The target is a Rap1a immunity protein domain-containing protein from Pseudooceanicola.

Target sequence: MCLRYGICGALLTAALALPASAGSRVYAGDEAAALRCAAEFSYSAHVLSRQGLMSDHHRQVATKTTYYLLEHHVSGSFEDKLGAYEGVLAGMPLDDPDRVRASVLRMAECEKRFLQQRP

Starting nanobody, numbered sequentially along the chain: QVQLVESGGGLVQAGDSLRLSCAASGRTFSIYPMAWFRQAPGKEREFVAAISVRGSRTYYADSVRGRFTISKDNAKNTVNLRMNSLKSEDTAIYYCAAQEPFLGPYYDKEDGYFYWGQGTQVTVSS

Modelled complex:
């Protein structure tokens, strides 16, 4: 403390504010839409694969699409975008067939919005 | 694509510590959230602990919080569970599981996990 007079006083807030507040960043506009789309692909792939209704190949394609959306259409740190993405997924119950059906329909909209400019 | 093998189970006395290990294989181990579940005789499998993709977030069932510690070593492709202050109620088969990538909010749901190990027995005598 006293070794670093002057500025030391200003830095004494060594209260290590615990960075456990690394959290959900709020996204809007195109980035929020990309997060929702990433969640739709991952959710549908998981649920349909567990029911035997999606091939391993299609599941892998959906997973890669999730990665693409998070990397190219969502800004911020990995923890920020992962936290926000997980918040979207939390609203998608695994045991609701109507939600799964809606998610499949939304994937087509997501492809039009984000994926036509890439092969 | 992910194969999981648990080890480190055994017979211990109440109050002892034990460390479980889960060796994982596969091309994408570092991108999987991982968890431990357990099943006591005659009971449903229950959540114990989970760890995020990069290991920066950990989750615990209330019954083990403060006593168990989950950790992940991506360089060794292992997930570990250090169990301190063991109680007879901790007696169970312990399973390592890997979540489908990026399904983190389902960390405590058995249905959120696509890959499972064979289990390792932990028996805590009083």
């Amino acid at each position: 403390m006293c070794l670093r007079y002057g500025i030391c006083g200003a830095l004494l807030t060594a209260a290590l504010a615990l960075p456990a507040s690394a959290g959900s960043r709020v996204y809007a506009g195109d980035e929020a839409a990309a997060l929702r789309c990433a969640a739709e692909f991952s959710y549908s792939a998981h649920v349909l694969s567990r029911q035997g209704l999606m091939s391993d190949h299609h599941r892998q394609v959906a997973t890669k699409t999730t990665y693409y959306l998070l990397e190219h259409h969502v800004s911020g740190s990995f923890e920020d975008k992962l936290g926000a993405y997980e918040g979207v997924l939390a609203g998608m119950p695994l045991d609701d067939p109507d939600r799964v059906r809606a998610s499949v329909l939304r994937m087509a909209e997501c492809e039009k919005r984000f994926l036509q400019q890439r092969p | 694509q992910v194969q999981l093998v648990e080890s480190g189970g055994g017979l211990v006395q109440a109050g002892d510590s034990l460390r479980l290990s889960c060796a994982a294989s596969g091309r994408t181990f570092s991108i999987y959230p991982m968890a431990w579940f357990r099943q006591a005789p005659g009971k449903e499998r229950e959540f114990v602990a989970a760890i995020s993709v990069r290991g920066s977030r950990t989750y615990y069932a209330d019954s083990v919080r403060g006593r168990f510690t989950i950790s992940k070593d991506n360089a060794k492709n292992t997930v570990n569970l250090r169990m301190n202050s063991l109680k007879s109620e901790d007696t169970a088969i312990y399973y390592c599981a890997a979540q489908e990538p990026f399904l983190g909010p389902y960390y405590d749901k058995e249905d959120g996990y696509f890959y499972w190990g064979q289990g390792t027995q932990v028996t805590v005598s009083s």

Every structure and every change in binding described here is a computed prediction, and none has been measured.

Q: How does the I31K, D111N mutant stack up against the starting design?

A: Ahead of it in predicted binding. In CDR3, Asn111 gives up aspartate's salt bridge to target Arg50, but its backbone now hydrogen-bonds to Arg50 as well as His46, and it meets target Leu94. In CDR1, Lys31 loses isoleucine's contact with target Tyr67, while binder Ser56 lets go of target Glu79. Neither mutation can take sole credit, and the pair becomes the incumbent.

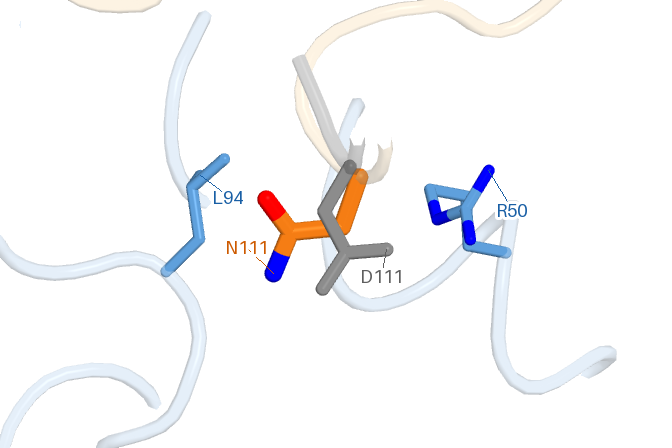
D111N beside target Arg50 and Leu94, with the old side chain gray, the new one orange and target residues blue. In every panel, a dashed line is a polar contact in that particular model; the text follows the consensus of the predictions, so the two can differ.

Q: Does F102L with Y106V cost us any binding?

A: Yes, a great deal is predicted to go. In the incumbent's CDR3, Phe102 rests against target Thr66, Tyr67, Leu70 and Tyr85, while Tyr106 hydrogen-bonds to the backbone of target Leu89 and Met92. Valine has neither tyrosine's reach nor its hydroxyl, though either mutation could be responsible. The mutant cannot be placed reliably on the target.

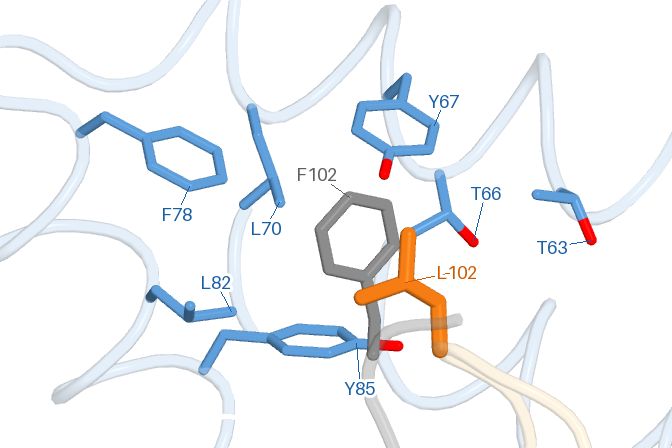
F102L among target Thr66, Tyr67, Leu70 and Tyr85.

Q: Is binding preserved in the P105L mutant?

A: No, the prediction falls sharply. Binder Pro105 lies against a target helix at Glu86, Leu89 and Ala90. With leucine the binding mode becomes uncertain, perhaps because this spot has little room for a longer side chain.

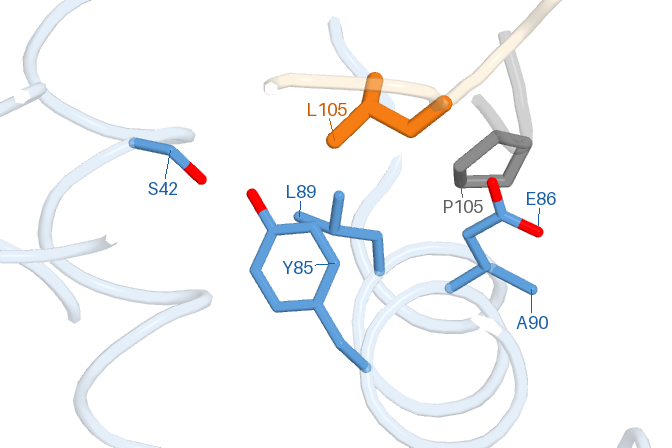
P105L laid onto the incumbent's pose, near target Glu86, Leu89 and Ala90.

Q: How does F114D compare with the incumbent?

A: Far behind in modelled binding. Binder Phe114 covers target Ser49, Arg50 and Arg59. An acid might seem a natural partner for those arginines, but in this background the swap yields no dependable complex.

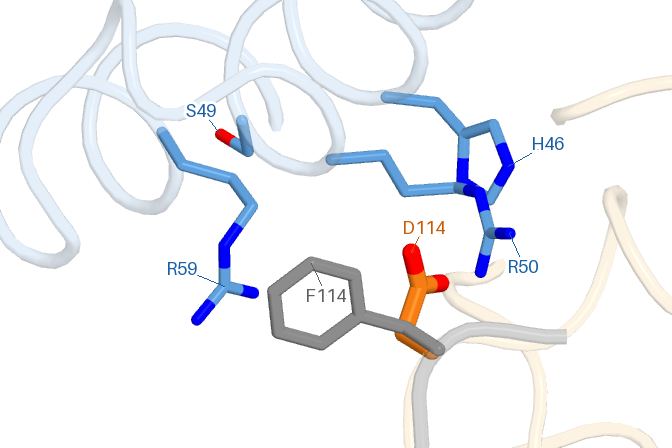
F114D laid onto the incumbent's pose, near target Ser49, Arg50 and Arg59.

Q: Do we pay for combining G112P and Y113K?

A: Yes, heavily, by the prediction. Binder Gly112 only grazes target His46 and Leu94, and the backbone of Tyr113 hydrogen-bonds to target Arg50. Proline restricts the loop and lysine adds positive charge near an arginine, so either might explain why no clear pose emerges.

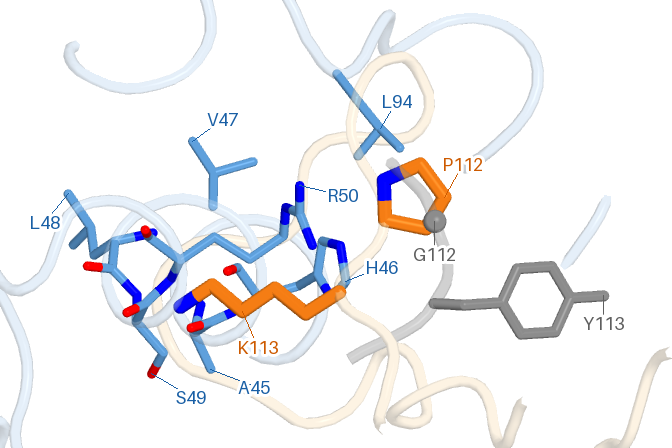
G112P and Y113K laid onto the incumbent's pose, near target His46, Arg50 and Leu94.

Q: Does binding survive P101E?

A: Yes, it is predicted to be essentially preserved. Binder Pro101 has no lasting contact, whereas glutamate reaches target Ala45 and His46. Binder Asn111 loses its backbone bond to target Arg50, which may offset that gain. The incumbent stays.

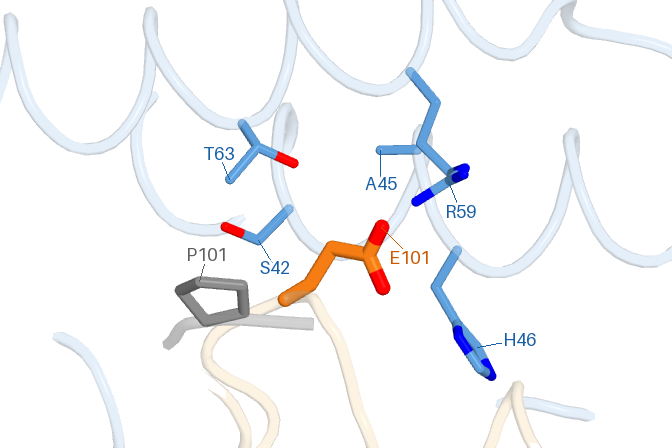
P101E near target Ala45, His46 and Arg59.

Q: Where does P105A with Y113H land against the incumbent?

A: Well behind in computed binding. Alanine removes the proline ring beside target Glu86, Leu89 and Ala90, and histidine replaces the tyrosine whose backbone holds target Arg50. The pose is too uncertain to tell which matters.

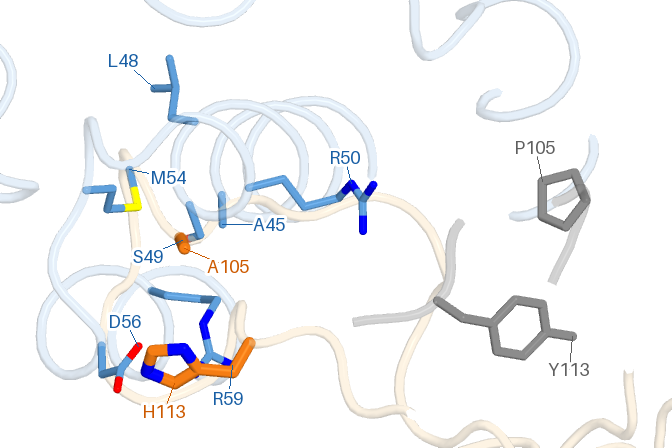
P105A and Y113H laid onto the incumbent's pose, with target Ser49, Arg50 and Arg59 among the residues drawn.

Q: Does pairing P101L with Y106G cost any binding?

A: Yes, the predicted loss is large, and the binder finds no settled position. Its Pro101 has little contact to lose, but glycine erases the Tyr106 side chain, which bonds to the target backbone and leans on target Leu89 and Leu94. That makes Y106G the likelier cause, though it is not isolated.

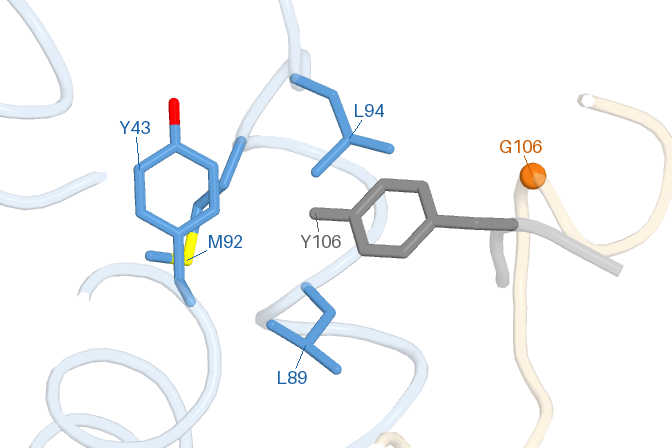
Y106G laid onto the incumbent's pose, near target Leu89, Met92 and Leu94.

Q: Is binding retained with L103T and Y113A?

A: No, it is expected to drop steeply. Binder Leu103 sits against target His46, and threonine is shorter and more polar. Alanine also strips the ring from binder Tyr113. With no trustworthy pose, the two effects cannot be separated.

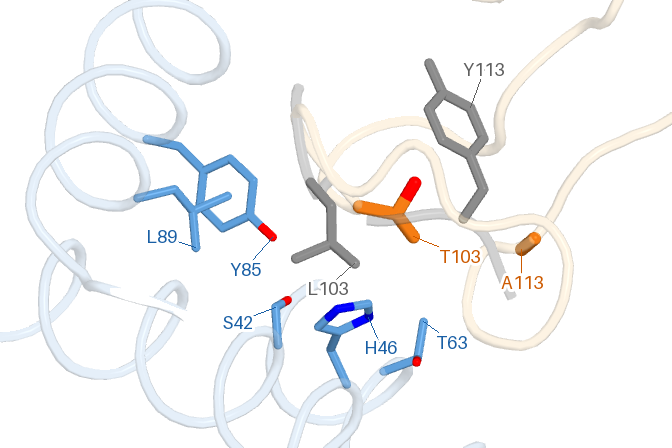
The L103T, Y113A mutant, with target Ser42, His46 and Leu89.

Q: How does L103F with N111I measure up?

A: Behind the incumbent in predicted binding. Phenylalanine brings more bulk to target His46, while the branched isoleucine may disturb the backbone bonds that binder Asn111 makes to His46 and Arg50. Both explanations are tentative, since the mutant's placement is unclear.

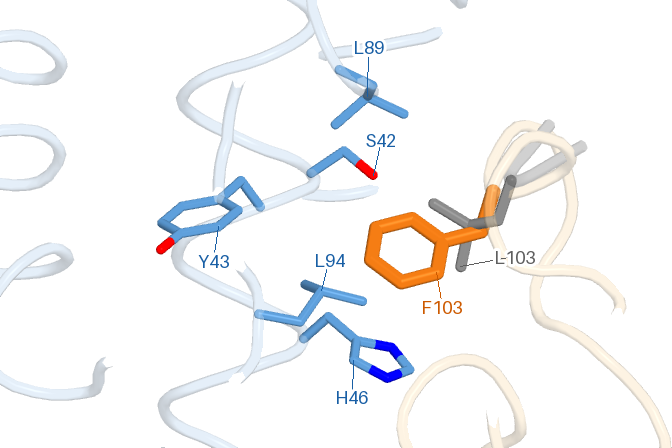
L103F near target Ser42, His46 and Leu89.

Q: Does L103Y cost us anything?

A: Yes, modelled binding suffers badly. This mutation alone is enough to leave the complex unresolved, which suggests that the space beside target His46 suits a leucine better than a large aromatic ring.

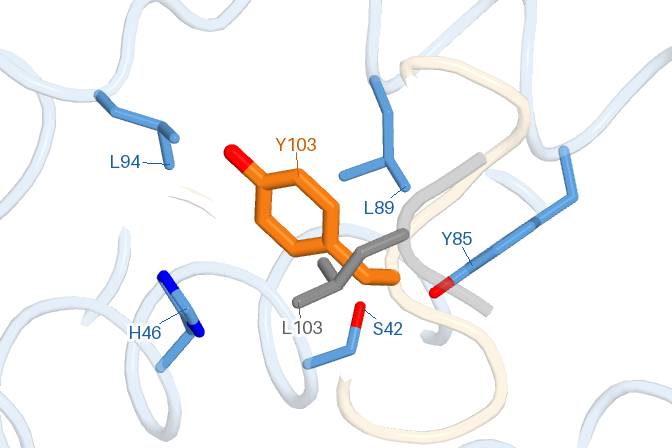
L103Y laid onto the incumbent's pose, near target Ser42, His46 and Leu89.

Q: Is binding preserved with F102L by itself?

A: Preserved and improved, the prediction says. Binder Leu102 gives up target Leu70 but stays against Thr66, Tyr67 and Tyr85, keeping its backbone bond to Tyr85. Leucine's shape may simply fit this patch better. The result also points to Y106V as the problem in the earlier pair. F102L joins the incumbent.

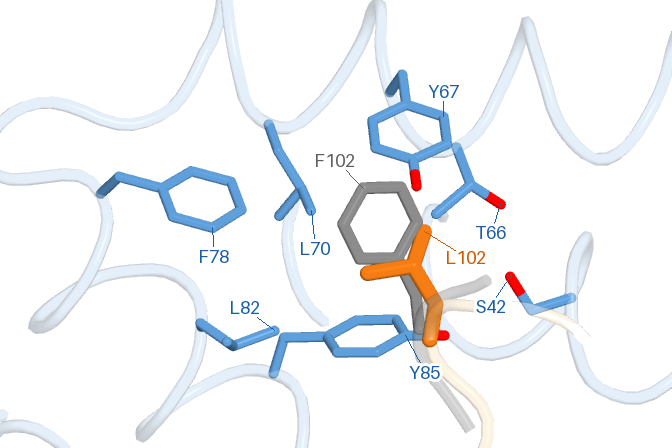
F102L beside target Thr66, Tyr67, Leu70 and Tyr85.

Q: How does L103N with G112Y fare against the new incumbent?

A: It trails far behind in predicted binding. Asparagine makes the binder's hydrophobic contact with target His46 polar, and tyrosine puts a ring where glycine only brushes His46 and Leu94. Either could account for the lack of a credible pose.

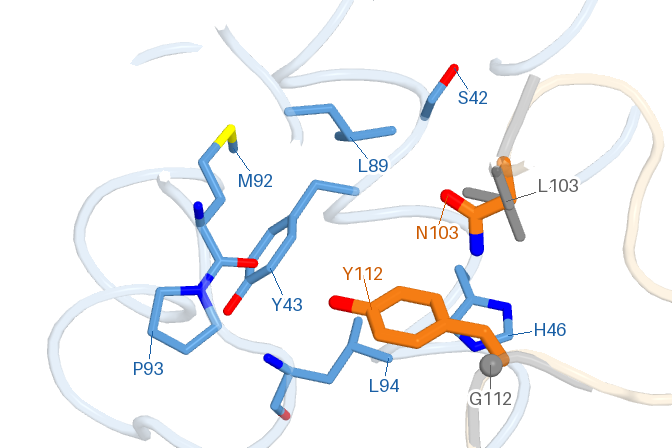
L103N and G112Y laid onto the incumbent's pose, near target His46 and Leu94.

Q: Is there a price for P105A and F114D together?

A: No, there is a large predicted gain. Binder Ala105 keeps proline's contacts with target Glu86, Leu89 and Ala90. Asp114 trades phenylalanine's broad contact for a hydrogen bond to target His46 and a salt bridge to Arg59. Binder Glu100 still touches Arg59 but loses its own salt bridge there.

Both mutations appeared earlier in much weaker predicted binders, so their value seems to depend on each other or on Leu102. The pair is carried forward.

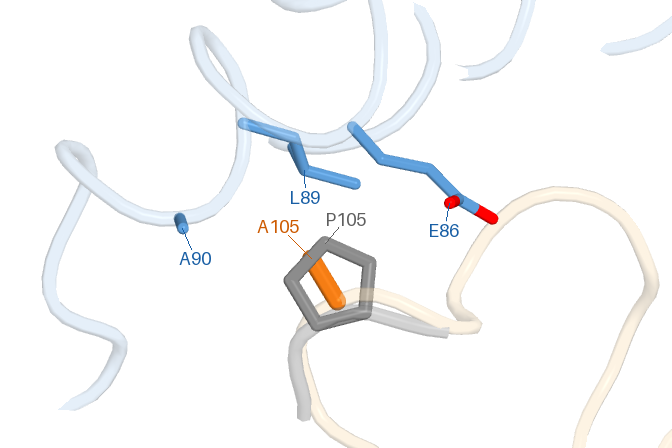
P105A against target Glu86, Leu89 and Ala90.

Q: Does binding hold with L102I?

A: No, it is predicted to be greatly reduced. Isoleucine meets the same target residues, Thr66, Tyr67 and Tyr85, and keeps the backbone bond, so the contacts do not explain the drop. Its branch close to the backbone, which leucine and phenylalanine lack, may strain the loop.

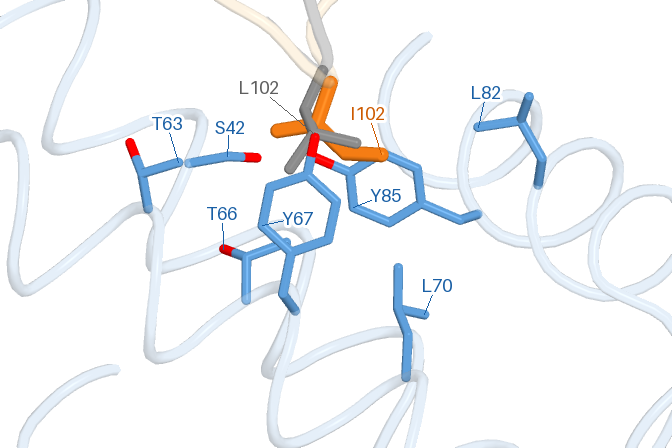
L102I beside target Thr66, Tyr67 and Tyr85.

Q: How does P101E with D108Y stack up?

A: Roughly level in computed binding. Where proline only skims target Tyr67, Glu101 meets Ser42, Ala45 and His46, hydrogen-bonds to Thr63 and forms a salt bridge with Arg59. Binder position 108 has no stable contact before or after. CDR2 picks up target Phe78 and Glu79, while binder Leu102 loses target Thr66. The extra contacts bring no clear gain, and the incumbent stays.

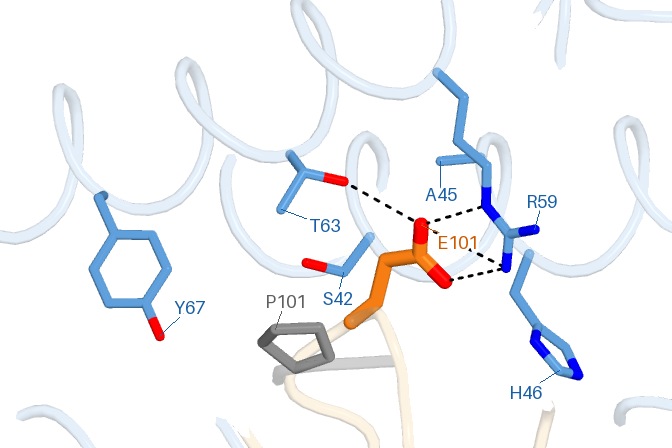
P101E near target His46, Arg59 and Thr63.

Q: Does P101E alone cost this incumbent any binding?

A: Yes, the expected loss is large. Glu101 again forms a salt bridge with target Arg59, but the binder shifts on the target. It may be competing with Asp114 for that arginine, although the contacts do not show why it is tolerated alongside D108Y.

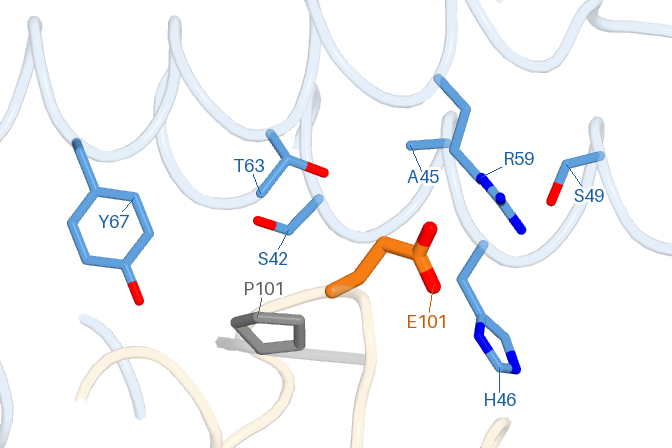
P101E near target His46, Arg59 and Tyr67.

The best design overall carries I31K, F102L, P105A, D111N and F114D. It is predicted to bind far better than the start, through a confidently modelled interface.

Final sequence: QVQLVESGGGLVQAGDSLRLSCAASGRTFSKYPMAWFRQAPGKEREFVAAISVRGSRTYYADSVRGRFTISKDNAKNTVNLRMNSLKSEDTAIYYCAAQEPLLGAYYDKENGYDYWGQGTQVTVSS

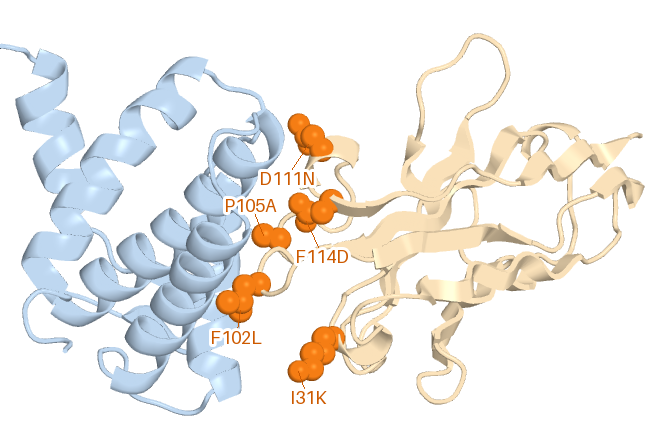
The final complex, with the target pale blue, the binder pale orange and side chains that differ from the start as orange spheres.

For this target, the predictions favor an interface carried by CDR3. They prefer leucine at binder position 102, against target Thr66, Tyr67 and Tyr85, and leucine at 103, against Ser42 and His46. Position 105 suits a small residue facing target Glu86, Leu89 and Ala90, and 106 a tyrosine that can bond to the target backbone at Leu89 and Met92. On the polar side, binder Asn111 holds target His46 and Arg50 through its backbone, and Glu100 rests on Arg59. Asp114 pairs with that arginine, but is favored only in the company of Leu102 and Ala105.

The predictions argue against isoleucine at binder position 102, tyrosine at 103, leucine at 105 and a lone added glutamate at 101. Every mutant that replaces Tyr106, Gly112 or Tyr113 also fares poorly, though always with a second mutation, so these residues are safest left alone.